# A minibinder against a Noviherbaspirillum transcriptional regulator

A tyrosine on a loop between helices marked one side of the binding site on the target, a transcriptional regulator from Noviherbaspirillum. The site also took in helical surfaces bearing isoleucine, leucine and several polar residues. The binder was a helical miniprotein of 63 residues.

Target sequence, possibly one domain of the protein: MSPNALTDDLRRLIFAIPSIPHLEALLLMRREPQDWEAPRLAQRLYLPTERAAHILADLLAAQLCSPVEDAAGAYRYAPAPETEALVESLQRYYSSHLIEVTNMIHTNSRPHSRIREFADAFKWRKRKP

Starting binder: SRRRREAIEAFYEELRRALEEAERRGDPKAPDLRALLNFYIENGDDDYAPIGRRQMERILRQQ

In silico complex, binder last:
């Protein structure tokens, strides 16, 4: 179907997402607007709090959320308008192409580590332990 | 921990059973369930299991 086509801009956004938990956090924060802190986000996604804090820092660095002025450690979903349109397209595409999006994010997040593991198996003459 | 390992094993067992049932019935969702199982076998860790269960439930609810 053409209504949910994978545009070049959407593909670039998906490839910029570091992990499936990042995607799920982004869409949760968009769907439920509030001042999110790491412990609440961790509880909702069943992650360790330190992982949720790392995700929030990554979303801030990507300008997808903003710190709340009077609440240290709290963030809210706040992309620029053109980015919001793209995140909306991501939500629609993911809901109908779950496996494809999952694979795309995984491919980007680990390509060099798999290459490194493969190269290590052949690179030195001694066996791996 | 033991609880995380048990939750991961339960997820994989449920997904395998759902896949087997869907394949037996010729359910059009079977290819998506197989792709999801293969993804988590190759790539999953403790942090992915709850998300993977939610993804499985979404596939099963389609149509």
């Amino acid at each position: 179907m053409s209504p949910n086509a994978l545009t070049d801009d959407l593909r670039r956004l998906i490839f910029a997402i570091p992990s499936i938990p990042h995607l799920e956090a982004l869409l949760l924060m968009r769907r439920e607007p509030q001042d999110w802190e790491a412990p609440r986000l961790a509880q909702r996604l069943y992650l360790p709090t330190e992982r949720a804090a790392h995700i929030l820092a990554d979303l801030l660095a990507a300008q997808l959320c903003s710190p709340v002025e009077d609440a240290a450690g709290a963030y809210r979903y706040a992309p620029a308008p053109e980015t919001e349109a793209l995140v909306e397209s991501l939500q629609r595409y993911y809901s109908s192409h779950l496996i494809e999006v999952t694979n795309m994010i995984h491919t980007n997040s680990r390509p060099h580590s798999r290459i490194r593991e493969f190269a290590d198996a052949f690179k030195w003459r001694k066996r791996k332990p | 921990s033991r609880r995380r390992r048990e939750a991961i094993e339960a997820f994989y067992e449920e997904l395998r059973r759902a896949l087997e049932e869907a394949e037996r019935r010729g359910d059009p969702k079977a290819p998506d369930l197989r792709a999801l199982l293969n993804f988590y076998i190759e790539n999953g860790d403790d942090d992915y299991a709850p998300i993977g269960r939610r993804q499985m439930e979404r596939i099963l609810r389609q149509q």

All structures and changes in binding described here were computed, and none was measured.

In the starting complex, binder helix 2 lay against target Ile99, Thr102 and His106. Helix 3 reached from target Tyr46 across Ile20, Pro21 and Glu24 to Tyr94 and Leu98. Each mutant was built on and compared with the reference, the best design up to that point, initially the starting binder. All substitutions were in the binder.

## The loop and helices facing target Arg51, Thr102 and Ile99

D47Q was predicted to leave binding about the same, and the reference was kept. Asp47, in the loop before binder helix 3, had rested on target Leu47 and formed a salt bridge with target Arg51. The neutral glutamine gave up both and only grazed target Ile20 and His106, which suggested that the ion pair contributed little.

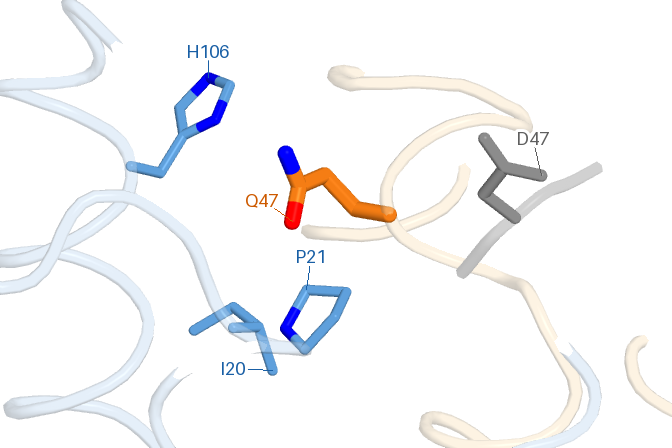
D47Q near target Ile20, Pro21 and His106, with the old binder laid onto the new pose, the old side chain in gray, the new one in orange and target residues in blue. The close-ups each come from a single predicted structure, whose polar contacts are dashed; the text follows the consensus of the predictions, so the two can differ.

E42L together with Q55M was predicted to weaken binding greatly. Binder Glu42, in helix 2, had made no lasting target contact, whereas Gln55, in helix 3, had hydrogen-bonded to target Tyr94 and Thr102 and packed against Leu98. The mutant could not be docked with confidence. Methionine lacks the amide that engaged those hydroxyls, a plausible cause, although E42L may have contributed.

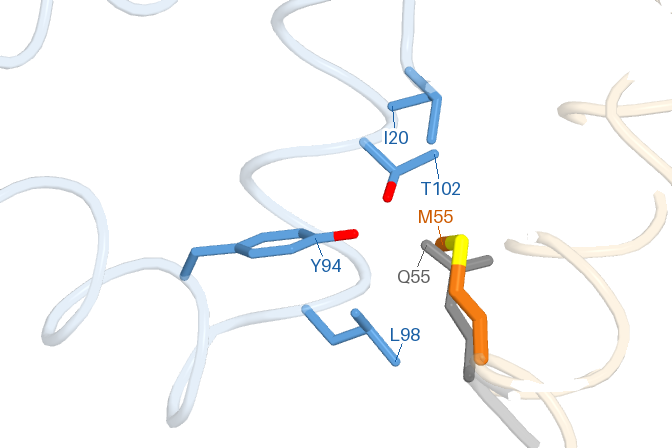
Q55M with target Ile20, Tyr94, Leu98 and Thr102.

For L36F, the predicted effect was strongly negative. Leu36, in binder helix 2, had packed against target Ile99, and with phenylalanine no reliable pose emerged. Both side chains are hydrophobic, so the rigid ring probably fitted this position less well than the branched leucine.

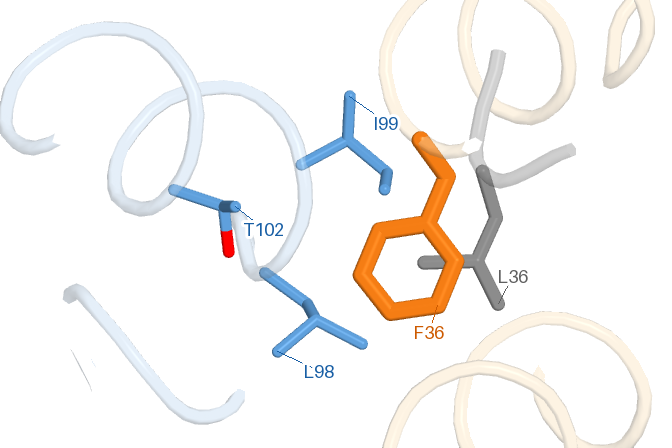
L36F with target Leu98, Ile99 and Thr102.

## Helix 3 and the hydrophobic contacts around it

R54F was predicted to strengthen binding greatly and became the reference. Arg54, in binder helix 3, had only brushed target Glu24, Arg44 and Leu45, while phenylalanine packed against Glu24 and Leu45. Elsewhere, binder Arg3 gained contact with target Tyr46, binder Asp32 with Ile99, and binder Ile51 with Leu45. The ring likely covered nonpolar surface that arginine had used poorly, and the substitution also removed a positive charge near target Arg44.

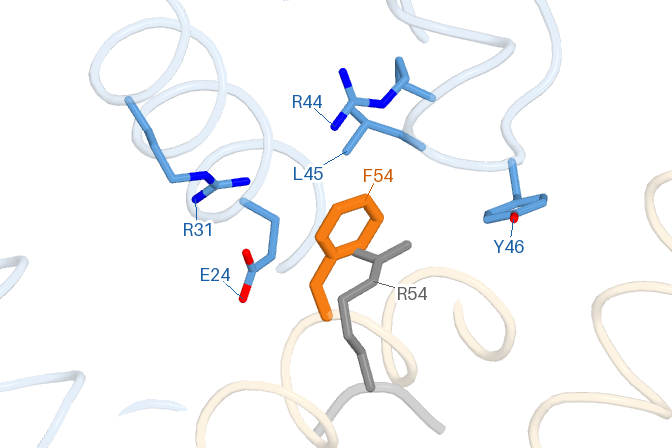
R54F with target Glu24, Arg31, Arg44, Leu45 and Tyr46.

The pair R3L and Q55H was computed to be highly unfavorable. Binder Arg3, in helix 1, had lain against target Tyr46, and Gln55 had bridged target Tyr94 and Thr102. The mutant's position on the target was uncertain. Histidine can form hydrogen bonds, but may lack the reach and geometry of glutamine. As with methionine at position 55, a second substitution prevented firm attribution.

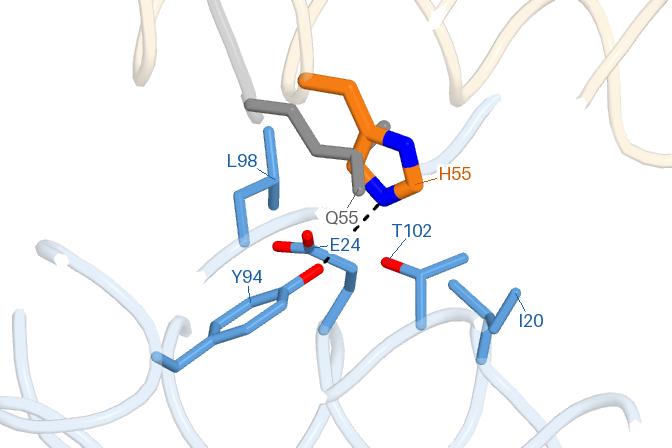
Q55H with target Ile20, Glu24, Tyr94, Leu98 and Thr102.

L36G was predicted to weaken binding sharply. It removed the binder side chain that packed on target Ile99, and no dependable complex was obtained. Glycine also tends to destabilize helices. Taken with L36F, the result suggested that position 36 needed a hydrophobic side chain of about leucine's size and shape.

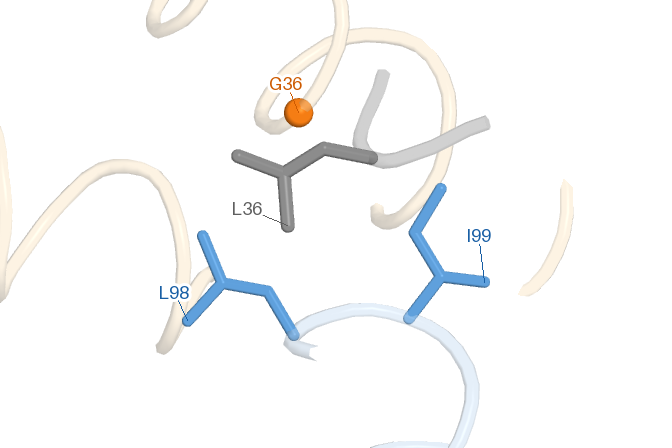
L36G with target Leu98 and Ile99.

## Helices 1 and 2 against target His106, Tyr46 and Ile20

N43F was computed to be roughly neutral and was not retained. Asn43, in binder helix 2, had both hydrogen-bonded to and packed against target His106. Phenylalanine kept only the packing, so either the ring compensated for the hydrogen bond or that bond was worth little.

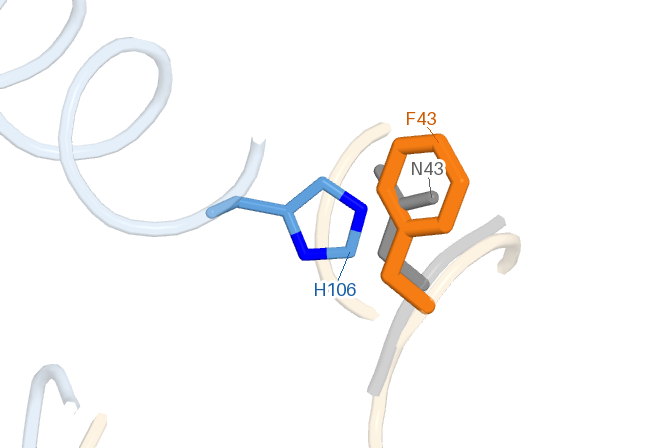
N43F with target His106.

R4L also had little predicted effect, leaving the reference in place. Arg4, in binder helix 1, had stretched along target Tyr46, Leu47 and Pro48, whereas the shorter leucine scarcely reached Tyr46. Binder Tyr48 gained a hydrogen bond and packing with target Arg51, which may have offset the loss.

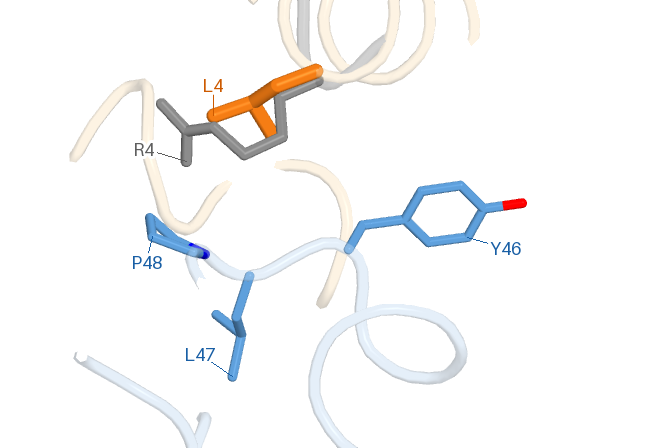
R4L with target Tyr46, Leu47 and Pro48.

A7H combined with D32S was predicted to weaken binding. In binder helix 1, histidine packed on target Tyr46 as Ala7 had. In helix 2, serine kept only marginal contact with target Ile99, against which Asp32 had packed. Target Tyr46 also lost binder Arg3 and gained binder Phe54. Either rearrangement around the tyrosine or thinner cover on Ile99 could have been responsible.

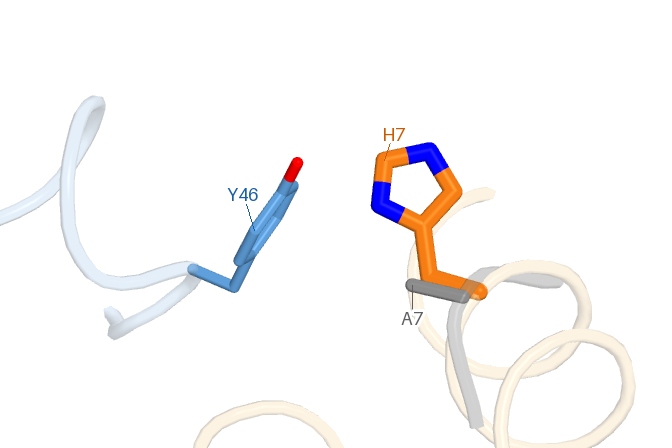
A7H with target Tyr46, the old binder laid onto the new pose.

The predicted effect of Y40F was large and negative. Tyr40, in binder helix 2, had made only glancing contact with target Ile20, and phenylalanine made no persistent contact. Binder Arg3 came away from target Tyr46, and binder Asp32 from Ile99. So faint a direct contact did not explain the size of the effect; the hydroxyl may have supported the binder's own structure.

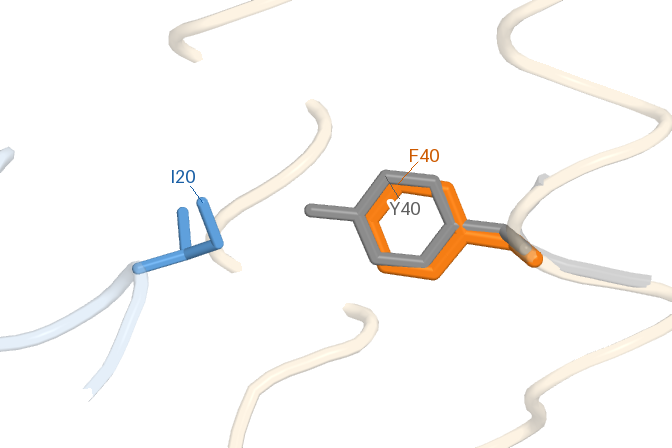
Y40F with target Ile20.

## The C-terminal loop and the face of helix 3

E13A with Q62R was predicted to strengthen binding, and this mutant became the reference, carrying R54F with it. Position 13, in binder helix 1, had no steady contact with the target as either residue. In the binder's C-terminal loop, Arg62 hydrogen-bonded to the backbone of target Ser95, as Gln62 had. These contacts did not account for the gain. A more positive net charge or alanine's preference for helices might have helped, but neither substitution was tested alone.

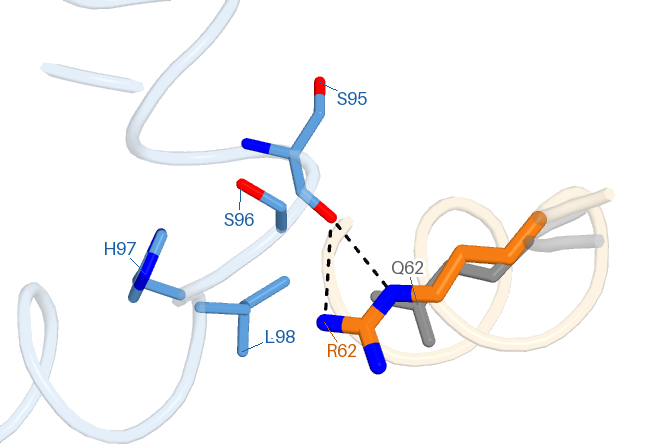
Q62R with target Ser95, Ser96, His97 and Leu98.

Together, I51E and R58E, both in binder helix 3, were computed to be very unfavorable. Ile51 had packed among target Pro21, Glu24, Leu45 and Leu47. Glutamate kept only Pro21 and added a salt bridge with target Arg51. Binder Arg58 had paired with target Glu24 and rested on Tyr94 and Leu98, despite the nearby like charge of Arg31. Glu58 paired with Arg31 instead and lost the other contacts.

The wider interface shifted as well. Binder Arg4 and Ala7 lost their contacts with target Tyr46, and binder Asp32 left Ile99, while binder Phe39, Tyr48 and Arg53 gained contacts with target Asn103, His106 and Tyr46, respectively. The new salt bridges apparently could not repay the lost packing and the added negative charge near target Glu24, though the share of each substitution was unresolved.

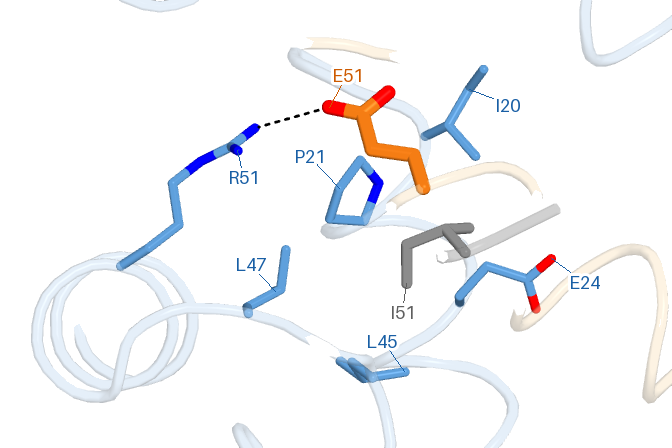
I51E with target Ile20, Pro21, Glu24, Leu45, Leu47 and Arg51.

## The turn from helix 2 into helix 3

On the updated reference, N43F again made little difference to predicted binding and was set aside. The binder lost its hydrogen bond to target His106 but still packed against it, as in the earlier mutant.

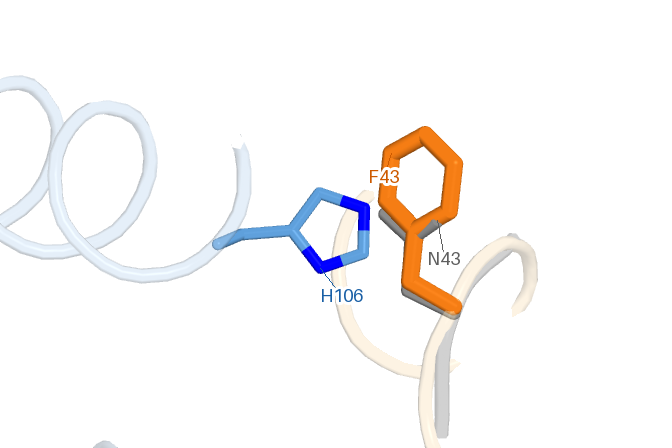
N43F with target His106.

Y40F, repeated on this reference, was predicted to weaken binding, though less severely than before. The binder's faint contact with target Ile20 disappeared again. The repeated loss pointed to a role for the tyrosine hydroxyl that the interface contacts did not reveal.

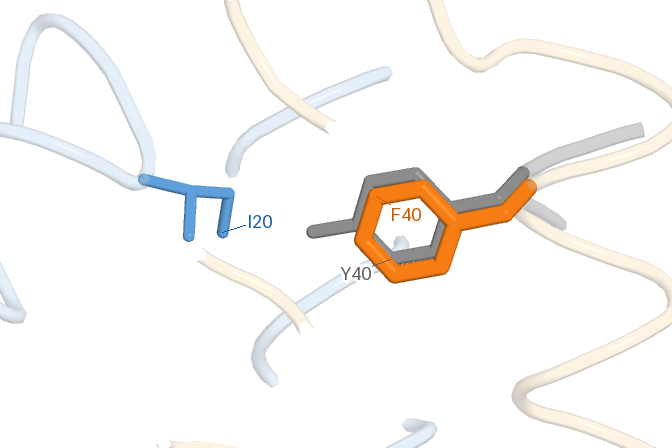
Y40F with target Ile20.

For D46E, the predicted effect was negligible, and aspartate was kept. Neither residue at this binder loop position held a contact with the target. Lengthening the side chain while preserving its charge evidently altered little.

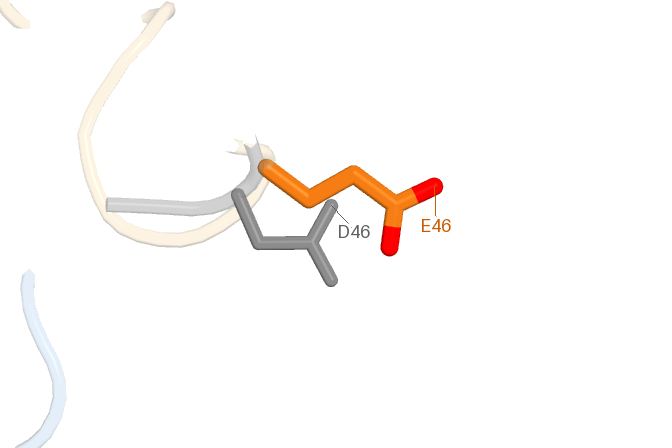
D46E, with no target residue close enough to be drawn.

Y48D was computed to be neither favorable nor unfavorable, so the reference stood. Tyr48, early in binder helix 3, had packed on target Ile20 and Pro21. Aspartate retained Pro21 and formed a salt bridge with target Arg51, while target Tyr46 lost binder Ala7 and gained binder Arg53. Here an ion pair seemed able to stand in for some packing.

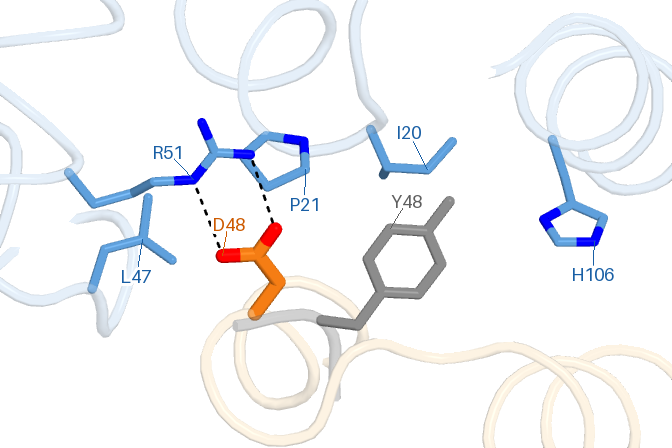
Y48D with target Ile20, Pro21, Leu47, Arg51 and His106.

N43F with P50G left predicted binding essentially unchanged and was not adopted. Binder Phe43 again packed on target His106 without the hydrogen bond. Pro50, in helix 3, had rested on target Tyr46, but glycine made only light contact with Leu45 and Tyr46. Binder Arg4 exchanged its hydrogen bond to the Tyr46 backbone for packing on target Tyr46 and Leu47, perhaps compensating for the missing proline ring.

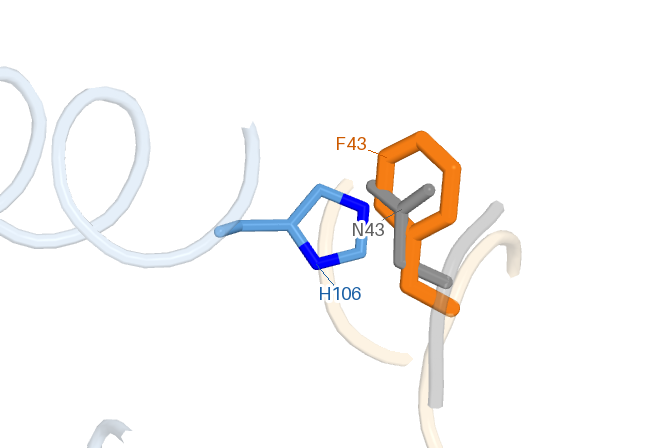
N43F with target His106.

N38D with N43F was likewise computed to be about neutral. Position 38, in binder helix 2, made no stable target contact as asparagine or aspartate, and Phe43 once more lay against target His106. The added negative charge had no evident partner, and neither substitution was carried forward.

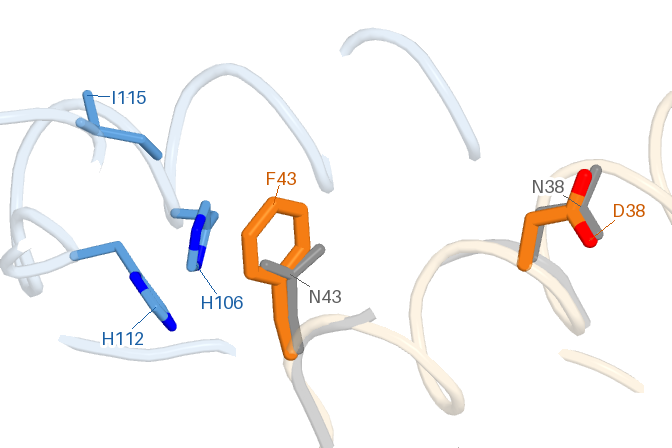
N38D and N43F with target His106, His112 and Ile115.

## What the predictions favored at this site

The best design carried E13A, R54F and Q62R. It was predicted to bind far more strongly than the starting binder, and its interface was modelled with confidence.

Final binder: SRRRREAIEAFYAELRRALEEAERRGDPKAPDLRALLNFYIENGDDDYAPIGRFQMERILRRQ

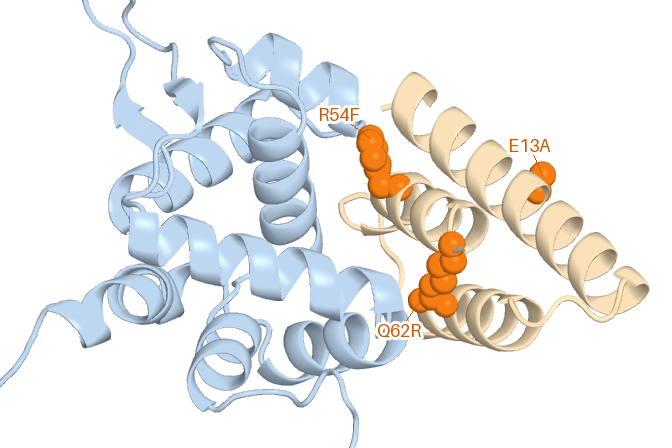
The final complex, with the target in pale blue, the binder in pale orange and the side chains that differ from the start as orange spheres.

The predictions favored closely fitted hydrophobic side chains at two places. One was binder Phe54, against target Glu24, Arg44 and Leu45, with binder Ile51 packed alongside. The other was binder Leu36 on target Ile99, which binder Asp32 and Ala35 also contacted. Binder Phe39 covered target Thr102 and His106, and binder Ile59 met Leu98, although neither was varied.

Among polar residues, the predictions favored keeping binder Gln55 between target Tyr94 and Thr102, and binder Arg58 beside target Glu24. The evidence for these, and for Ile51, came only from double mutants. Ala13 and Arg62 were favorable as a pair, and binder Tyr40 was preferred with its hydroxyl intact. Binder positions 4, 38, 43, 46, 47, 48 and 50 tolerated the substitutions tried, with no predicted gain.

The changes to avoid, according to the predictions, were a ring or glycine at position 36, phenylalanine at position 40, the combination of His7 and Ser32, and glutamates at both 51 and 58. No mutant that formed a new salt bridge to target Arg31 or Arg51 was predicted to strengthen binding, so the modelled site favored well-fitted packing over added acidic side chains.